The target is a spore coat protein U/FanG domain-containing protein.

Target sequence: MKVIRHALFSLMGMLTINSADAGNASTSLRVSLTILETCEVSTQGNLDFGSVERAQPVPTARTDVTVQCSKNTPYQLAVTSDNNFELKSADSPASVAYVLYQDVGHTQIWGGAAGKIPSRIATGMKENIPIHGAIISSTNVQATKYEDWVRVNVIY

Starting minibinder: DEESLKEIYSRLSKSDGMFTIKNYTFVKAGGNLYVAPKKNAKEVFKILIKIMKSKDSKEKEKNIKKLKKLAKPMKPEDIIKILKQ

Here is the predicted structure of the unmutated complex.
């Protein structure tokens, strides 16, 4: 077996591997992943001013909206009303105007018209966002149930 | 913001009422607009209820005079100017 080294000497020039490692060919491809932002919104219940006798003071009322968006997602809450923030009844020509406030201190409102809607930054957790209702016009109107519908849209 | 305040005031086109925003209370009474400091809101509201319950023009006018002790008349177009201060 060790005597074959002379045969190896004659074939070494033919078995020499090309040092062609300097001549590489290469290509590239894109790898991508798209991750989407998500938001969910729900109501915790109706905003009910309750029952009052005609022309009596109406207490403020509250409900909350629950929002959950992907963490650090900027979003806005757009609040609109079917009756332009007036409680109406099919049984009465009267209406009762109201305001929805963002805070108990009445410094900011919900449902401003074409004005800018403040942005919020999502925590990634469920967030309860208050809606404080106040009656602003006369309740000396026909005795019946007055209603409106409010839509809360999350814009992200 | 300006458009939102004008919209709220327009909700009172057919009746008297009041609303508070920031440090001011705005009152529509007898077809006229008044402004008061927010701290006066409770007393202003009591007077507004009396105006709404008034049975004749003399009683209504008496209560409007009481309102004027706590609130200043203003033009609707000036709501924004007050809030910028």
């Amino acid at each position: 077996m060790k005597v074959i080294r002379h045969a190896l000497f004659s074939l070494m020039g033919m078995l020499t591997i090309n040092s062609a490692d300097a001549g590489n060919a290469s290509t590239s491809l894109r790898v991508s992943l798209t991750i989407l932002e998500t938001c969910e919104v729900s109501t915790q219940g109706n905003l009910d001013f309750g029952s009052v006798e005609r022309a009596q003071p109406v207490p403020t009322a509250r409900t909350d909206v629950t929002v959950q968006c992907s963490k650090n997602t900027p979003y806005q809450l757009a609040v609109t009303s079917d009756n332009n923030f007036e409680l109406k009844s099919a049984d009465s020509p009267a209406s009762v105007a109201y305001v929805l406030y963002q805070d108990v201190g009445h410094t900011q409102i919900w449902g401003g018209a074409a004005g800018k809607i403040p942005s919020r930054i999502a925590t990634g957790m469920k967030e309860n966002i208050p809606i404080h209702g106040a009656i602003i016009s006369s309740t000396n109107v026909q005795a019946t149930k007055y209603e409106d519908w409010v839509r809360v849209n999350v814009i992200y | 913001d300006e458009e939102s305040l004008k919209e709220i005031y327009s909700r009172l086109s057919k009746s008297d009422g009041m609303f508070t925003i920031k440090n001011y209370t705005f009152v529509k009474a007898g077809g006229n607009l008044y402004v008061a400091p927010k701290k006066n809101a409770k007393e202003v509201f009591k007077i507004l209820i009396k105006i709404m319950k008034s049975k004749d023009s003399k009683e209504k006018e008496k209560n409007i005079k009481k309102l004027k002790k706590l609130a200043k008349p203003m033009k609707p177009e000036d709501i924004i100017k007050i809030l910028k201060q």

All structures here were computed, and each mutation's effect was judged from the predicted interface rather than measured.

## Variant 1

Asp16His, Gly17Met and Lys38Asn were applied to the starting binder, the current lead. Loop residue Asp16 had shared a backbone hydrogen bond with target Ser138, Gly17 had grazed target Ile136 and Ser137, and Lys38 had hydrogen-bonded to the backbone of target Gly105. Predicted binding was greatly reduced, with no reliable placement of the binder. Methionine may have crowded a spot that glycine fitted, though no mutation was isolated.

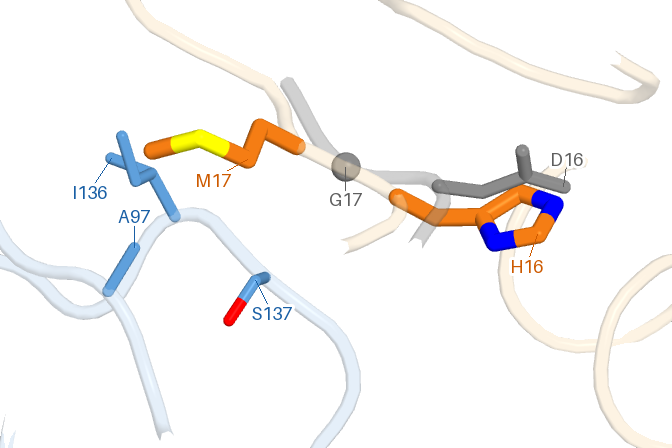
Asp16His and Gly17Met overlaid on the lead's pose near target Ile136 and Ser137, with old side chains gray, new ones orange and target residues blue. In every panel, a dashed line is a polar contact in that particular model; only those that persist from model to model count as bonds in the text.

## Variant 2

Asp16Glu came with Met18Pro and Phe45Leu. Binder Asp16 and Met18 had made backbone hydrogen bonds with target Ser138 and Ile136, respectively, while Phe45 in helix 2 had rested on target Pro57. The modelled interaction got much weaker, and its geometry was uncertain. Proline lacks a backbone NH and suits strands poorly, making Met18Pro a plausible cause.

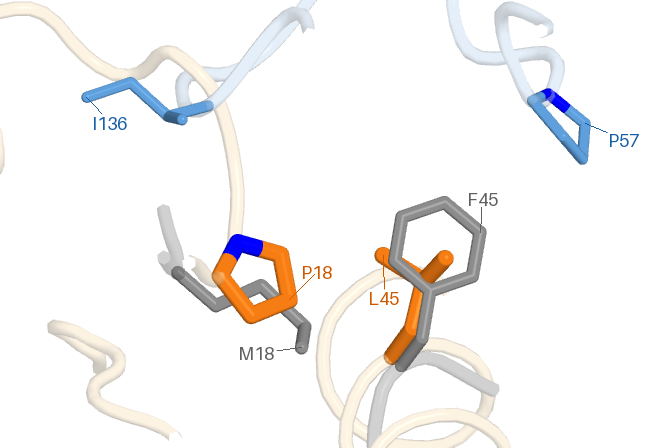
Phe45Leu and Met18Pro overlaid on the lead's pose near target Pro57 and Ile136.

## Variant 3

This variant combined Arg11Tyr, Phe19Val and Lys53Gln. Arg11 in helix 1 had lain against target Phe85 and hydrogen-bonded to the target's Tyr98 backbone; Phe19 had covered target Ile136, and Lys53 target Ala55. It came out far behind in the prediction, without a dependable pose. Tyrosine probably could not reproduce arginine's bonding, and valine offers less nonpolar surface than phenylalanine.

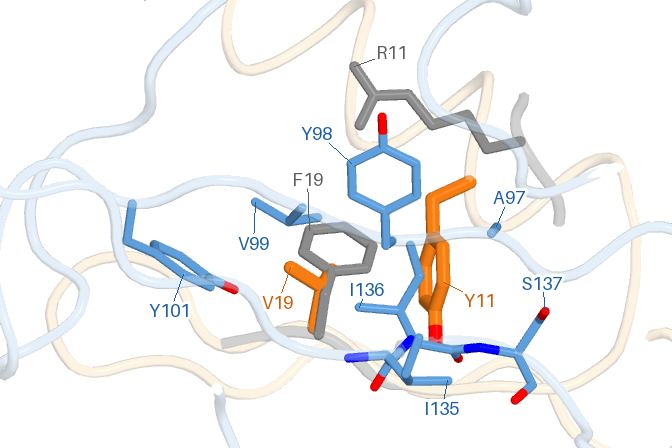
Arg11Tyr and Phe19Val overlaid on the lead's pose near target Tyr98, Val99 and Ile136.

## Variant 4

Ser4Glu, Ile8Lys and Phe19Ala altered helix 1 and the first strand. Ser4 had touched target Ile109 and hydrogen-bonded to the target's Ala113 backbone, Ile8 had met target Val99 and Ile109, and Phe19 target Ile136. Predicted affinity fell sharply, and the binding mode was unresolved. Putting charges against nonpolar residues while removing a ring likely undermined hydrophobic packing.

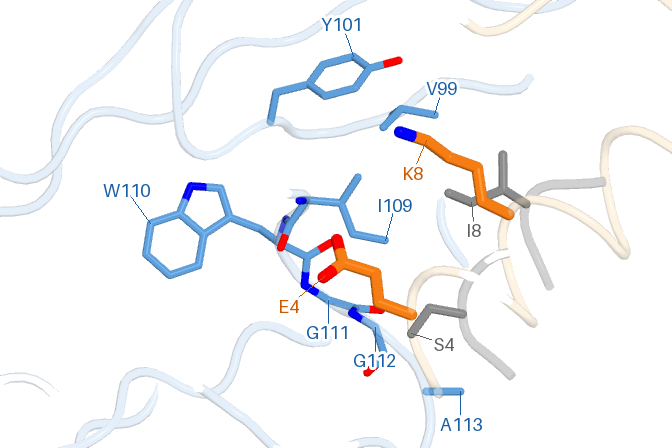
Ile8Lys and Ser4Glu overlaid on the lead's pose near target Val99, Ile109 and Ala113.

## Variant 5

Next came Arg11Ile, Met18Gln and Lys22Arg. Arg11 had engaged target Phe85 and Tyr98, Met18 had paired with target Ile136, and loop residue Lys22 had bonded backbone to backbone with target His106 while leaning on target Thr107. The variant was predicted to bind far worse and could not be placed reliably. Isoleucine's side chain cannot hydrogen-bond, which may have contributed.

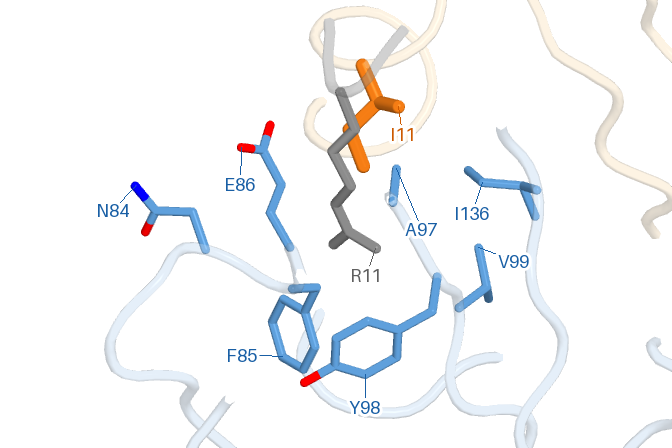
Arg11Ile overlaid on the lead's pose near target Phe85 and Tyr98.

## Variant 6

Lys22Gly was joined by Lys68Glu and Glu77Lys. Lys22 had contacted target His106 and Thr107, whereas the other two, in helices 3 and 4, had no lasting target partners. Predicted binding was essentially unchanged, and the lead was retained. Gly22 lost the Thr107 contact but kept the backbone bond to His106, suggesting that the lysine side chain was dispensable. Glu68 and Lys77 stayed off the interface.

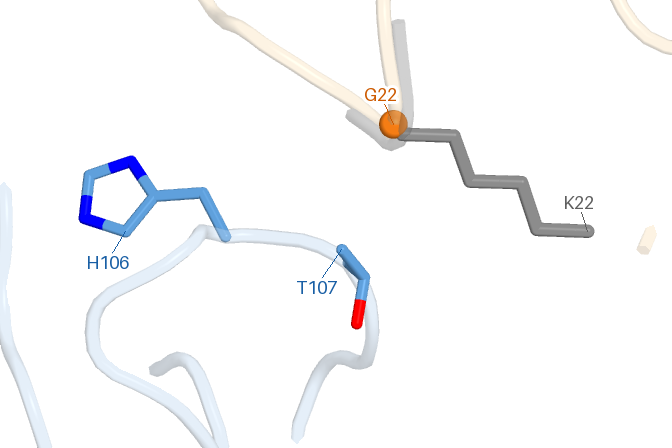
Lys22Gly beside target His106 and Thr107.

## Variant 7

Gly17Gln, Phe19His and Met52Leu were tested together. Gly17 had skimmed target Ile136 and Ser137, Phe19 had rested on that same Ile136, and Met52 in helix 2 on target Ser138. The modelled interaction was far weaker, with no trustworthy pose. Histidine is a more polar partner for isoleucine, and glutamine may have been too bulky for glycine's place.

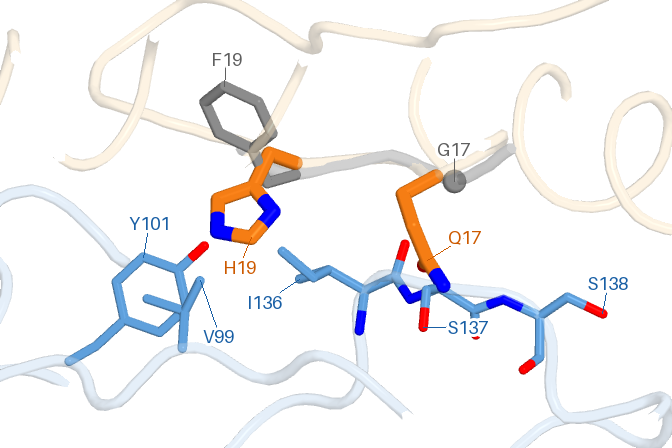
Phe19His and Gly17Gln overlaid on the lead's pose near target Val99, Ile136 and Ser137.

## Variant 8

Glu3Tyr accompanied two strand mutations, Thr20Tyr and Ile21Gln. Thr20's backbone had hydrogen-bonded to target Tyr101; Glu3 had brushed target Ala113, and Ile21 target His106, Thr107 and Ile109. Predicted affinity fell steeply, leaving the binder's position unclear. Tyrosine may have been too large at position 20, or glutamine too polar at 21.

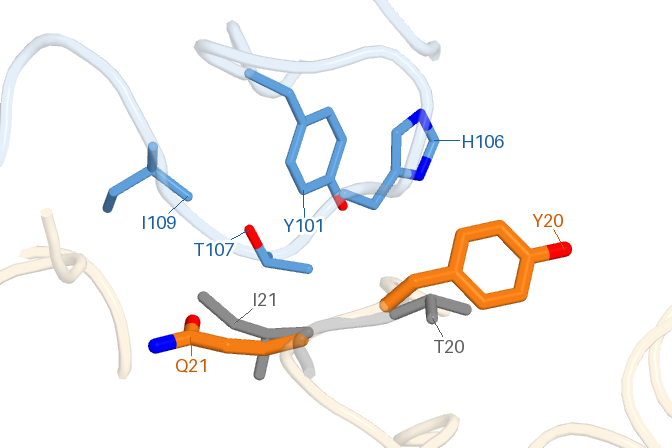
Thr20Tyr and Ile21Gln overlaid on the lead's pose near target Tyr101, His106 and Ile109.

## Variant 9

The mutations were Asp1His, Glu3Asp and Phe19Met. Asp1 had no persistent partner, Glu3 had scarcely reached target Ala113, and Phe19 had sat against target Ile136. The prediction put this variant far behind and gave no firm pose. Since the other two positions were peripheral, Phe19Met was the likeliest cause: flexible methionine may not substitute for a flat ring.

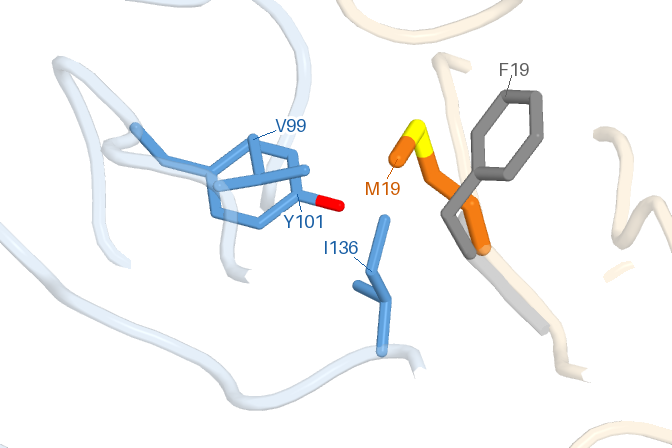
Phe19Met overlaid on the lead's pose near target Val99, Tyr101 and Ile136.

## Variant 10

Arg11Gln, Leu12Val and Asp16Tyr changed residues that had contacted the target at Phe85 and Tyr98, at Ile136 and Ser137, and at Ser138, respectively. Predicted binding was strongly reduced, and no dependable arrangement emerged. Glutamine and valine are shorter than the residues they replaced and may have fallen short of their partners.

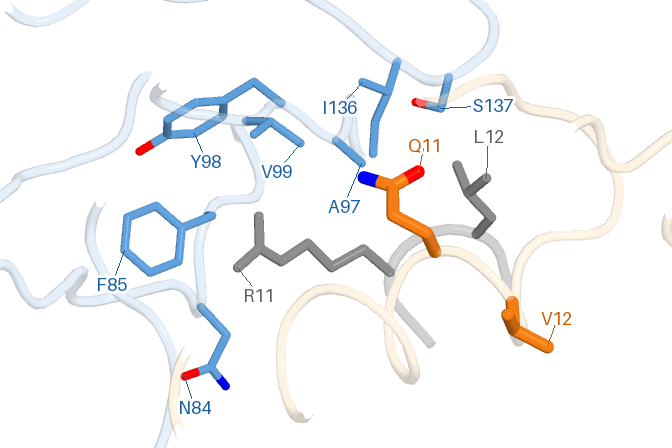
Arg11Gln and Leu12Val overlaid on the lead's pose near target Phe85, Tyr98 and Ile136.

## Variant 11

Met18Ala, Lys38Tyr and Lys53Tyr were combined. Met18 had bonded to the target backbone at Ile136 and Lys38 at Gly105, while Lys53 had lain against target Ala55. This variant was predicted to bind worse, and its pose was doubtful. Alanine favors strands less than methionine, and either tyrosine may have fitted poorly, but the contacts gave no clear explanation.

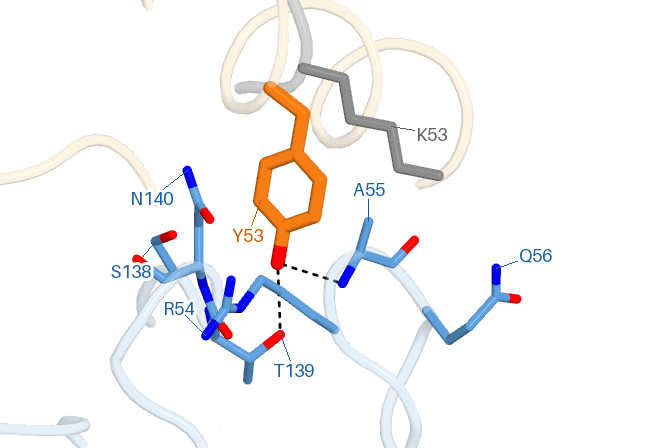
Lys53Tyr near target Ala55, Gln56 and Asn140.

## Variant 12

Glu7Thr and Leu12Glu in helix 1 came with Lys38Leu. Glu7 had lightly touched target Asn84, Leu12 had nestled against target Ile136 and Ser137, and Lys38 had bonded to target Gly105. The modelled interaction weakened greatly, without a settled pose. A carboxylate beside the target's nonpolar Ile136 was probably costly.

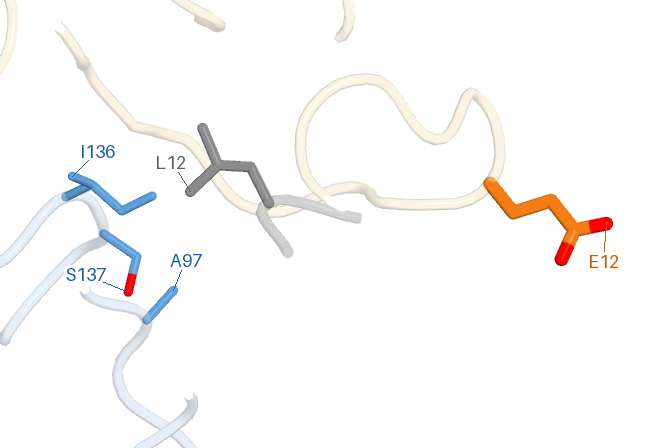
Leu12Glu overlaid on the lead's pose near target Ala97, Ile136 and Ser137.

## Variant 13

Lys22Tyr, Lys38Gln and Lys53Phe replaced lysines that had met the target at His106 and Thr107, at Gly105, and at Ala55, respectively. Predicted affinity fell, and the placement was unreliable. As in variant 11, a ring at position 53 may have been too bulky, although both variants also lost Lys38.

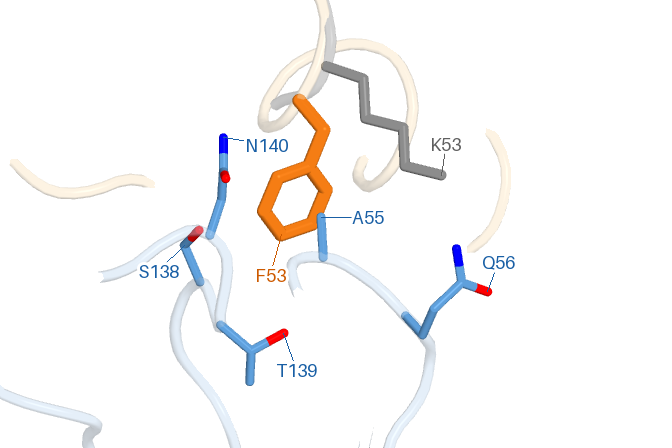
Lys53Phe near target Ala55, Ser138 and Asn140.

## Variant 14

Leu12Arg, Phe19Tyr and Lys22Val were introduced. Leu12 and Phe19 had both pressed against target Ile136, and Lys22 had contacted target His106 and Thr107. The variant came out far behind in the prediction, with its pose undetermined. Adding a charge and a hydroxyl probably spoiled the nonpolar packing around the target's Ile136.

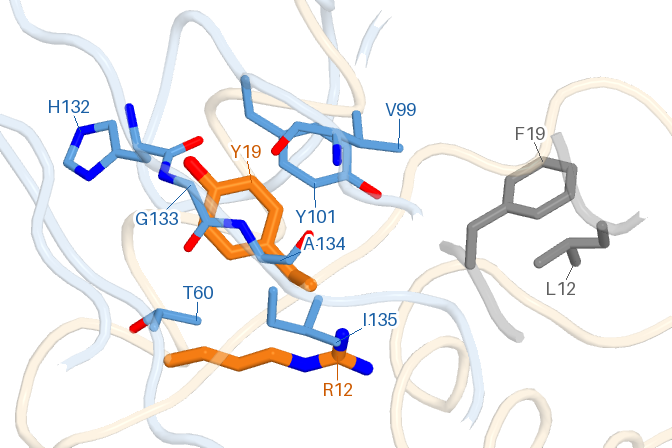
Phe19Tyr and Leu12Arg overlaid on the lead's pose near target Val99, Tyr101 and Ile135.

## Variant 15

Phe45Tyr, Ile49Ser and Lys53Thr all lay in helix 2. Phe45 had rested on target Pro57, Ile49 had grazed target Ala55, and Lys53 had leaned on it more fully. Predicted binding improved, and this variant became the current lead. Tyr45 kept the ring against Pro57, Ser49 still brushed Ala55, and Thr53 lightly touched Ala55 and target Asn140. Smaller polar residues may have suited these target loops, but the contacts changed too little to explain the gain.

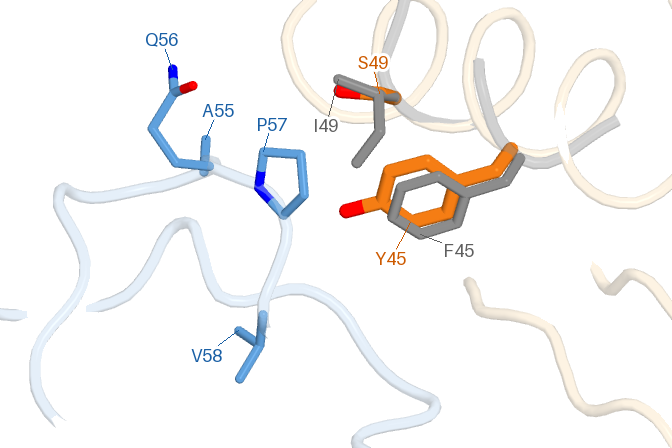
Phe45Tyr and Ile49Ser beside target Ala55, Gln56 and Pro57.

## Variant 16

Ser4Ile, Asp16Glu and Thr20Ala were added to the new lead. There, Ser4 had touched target Ile109 and bonded to the target's Ala113 backbone, Asp16 had only skimmed target Ser137 and Ser138, and Thr20's backbone had bonded to target Tyr101. The modelled interaction got much stronger, and the mutations were kept.

Ile4 gave up the Ala113 bond but lay against Ile109, plausibly a better nonpolar match. Glu16 restored the backbone bond with Ser138, so it was probably not the problem in variant 2. Ala20 kept the Tyr101 bond and settled against target His106. Elsewhere, binder Glu7 gained contacts with target Ile109, Gly112 and Ala114, while binder Ile8 lost target Ile109 and binder Lys38 lost target Gly105. No single mutation could be credited.

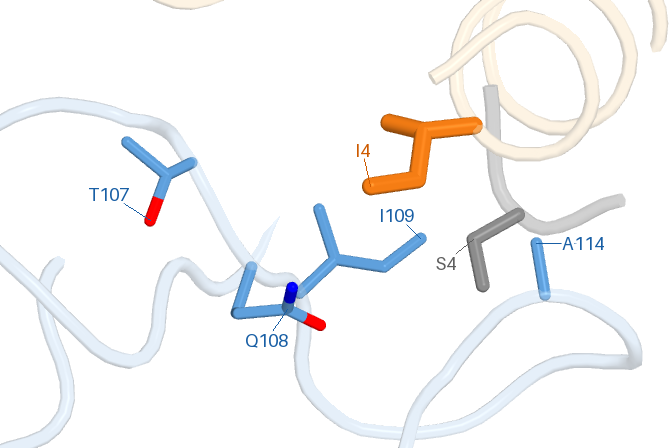
Ser4Ile near target Thr107, Ile109 and Ala114, with the previous lead overlaid on the new pose.

## Overall result

Variant 16 was the best design, carrying Ser4Ile, Asp16Glu, Thr20Ala, Phe45Tyr, Ile49Ser and Lys53Thr. It was predicted to bind far better than the starting binder, with a confidently modelled interface.

Final sequence: DEEILKEIYSRLSKSEGMFAIKNYTFVKAGGNLYVAPKKNAKEVYKILSKIMTSKDSKEKEKNIKKLKKLAKPMKPEDIIKILKQ

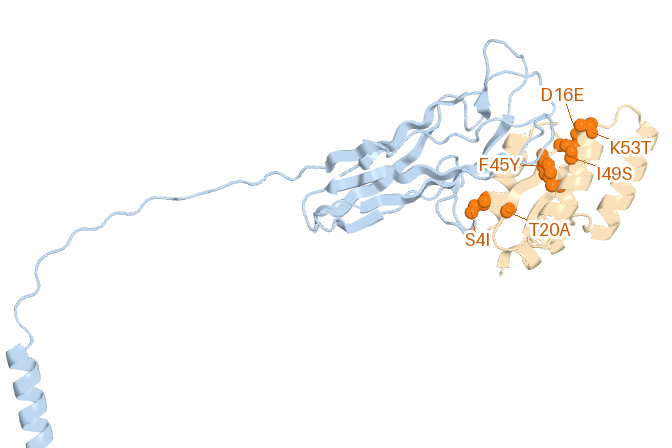
The final complex, with the target pale blue, the binder pale orange and side chains that differ from the start as orange spheres.

## What the predictions favored

The predictions favored nonpolar binder residues on the target's hydrophobic side chains: Leu12 and Phe19 on Ile136, Ile8 on Val99 and Ile4 on Ile109. They also favored the long, hydrogen-bonding Arg11 against target Phe85 and the target's Tyr98 backbone. Binder positions 16, 18, 20 and 22 bonded through their backbones to target Ser138, Ile136, Tyr101 and His106, respectively, and small side chains were acceptable at 20 and 22.

In the final model, helix 2 offered hydroxyls to the target backbone, Tyr45 to Gln56 and Ser49 to Ala55. The Tyr45 ring covered target Pro57, and binder Met52 lay against target Ala55 and Ser138.

The predictions argued against replacing binder Arg11, Leu12 or Phe19, and against a charge at binder position 8, bulk at 17, proline at 18 and rings at 20 or 53. These cautions remained inferences, because every variant changed several residues at once.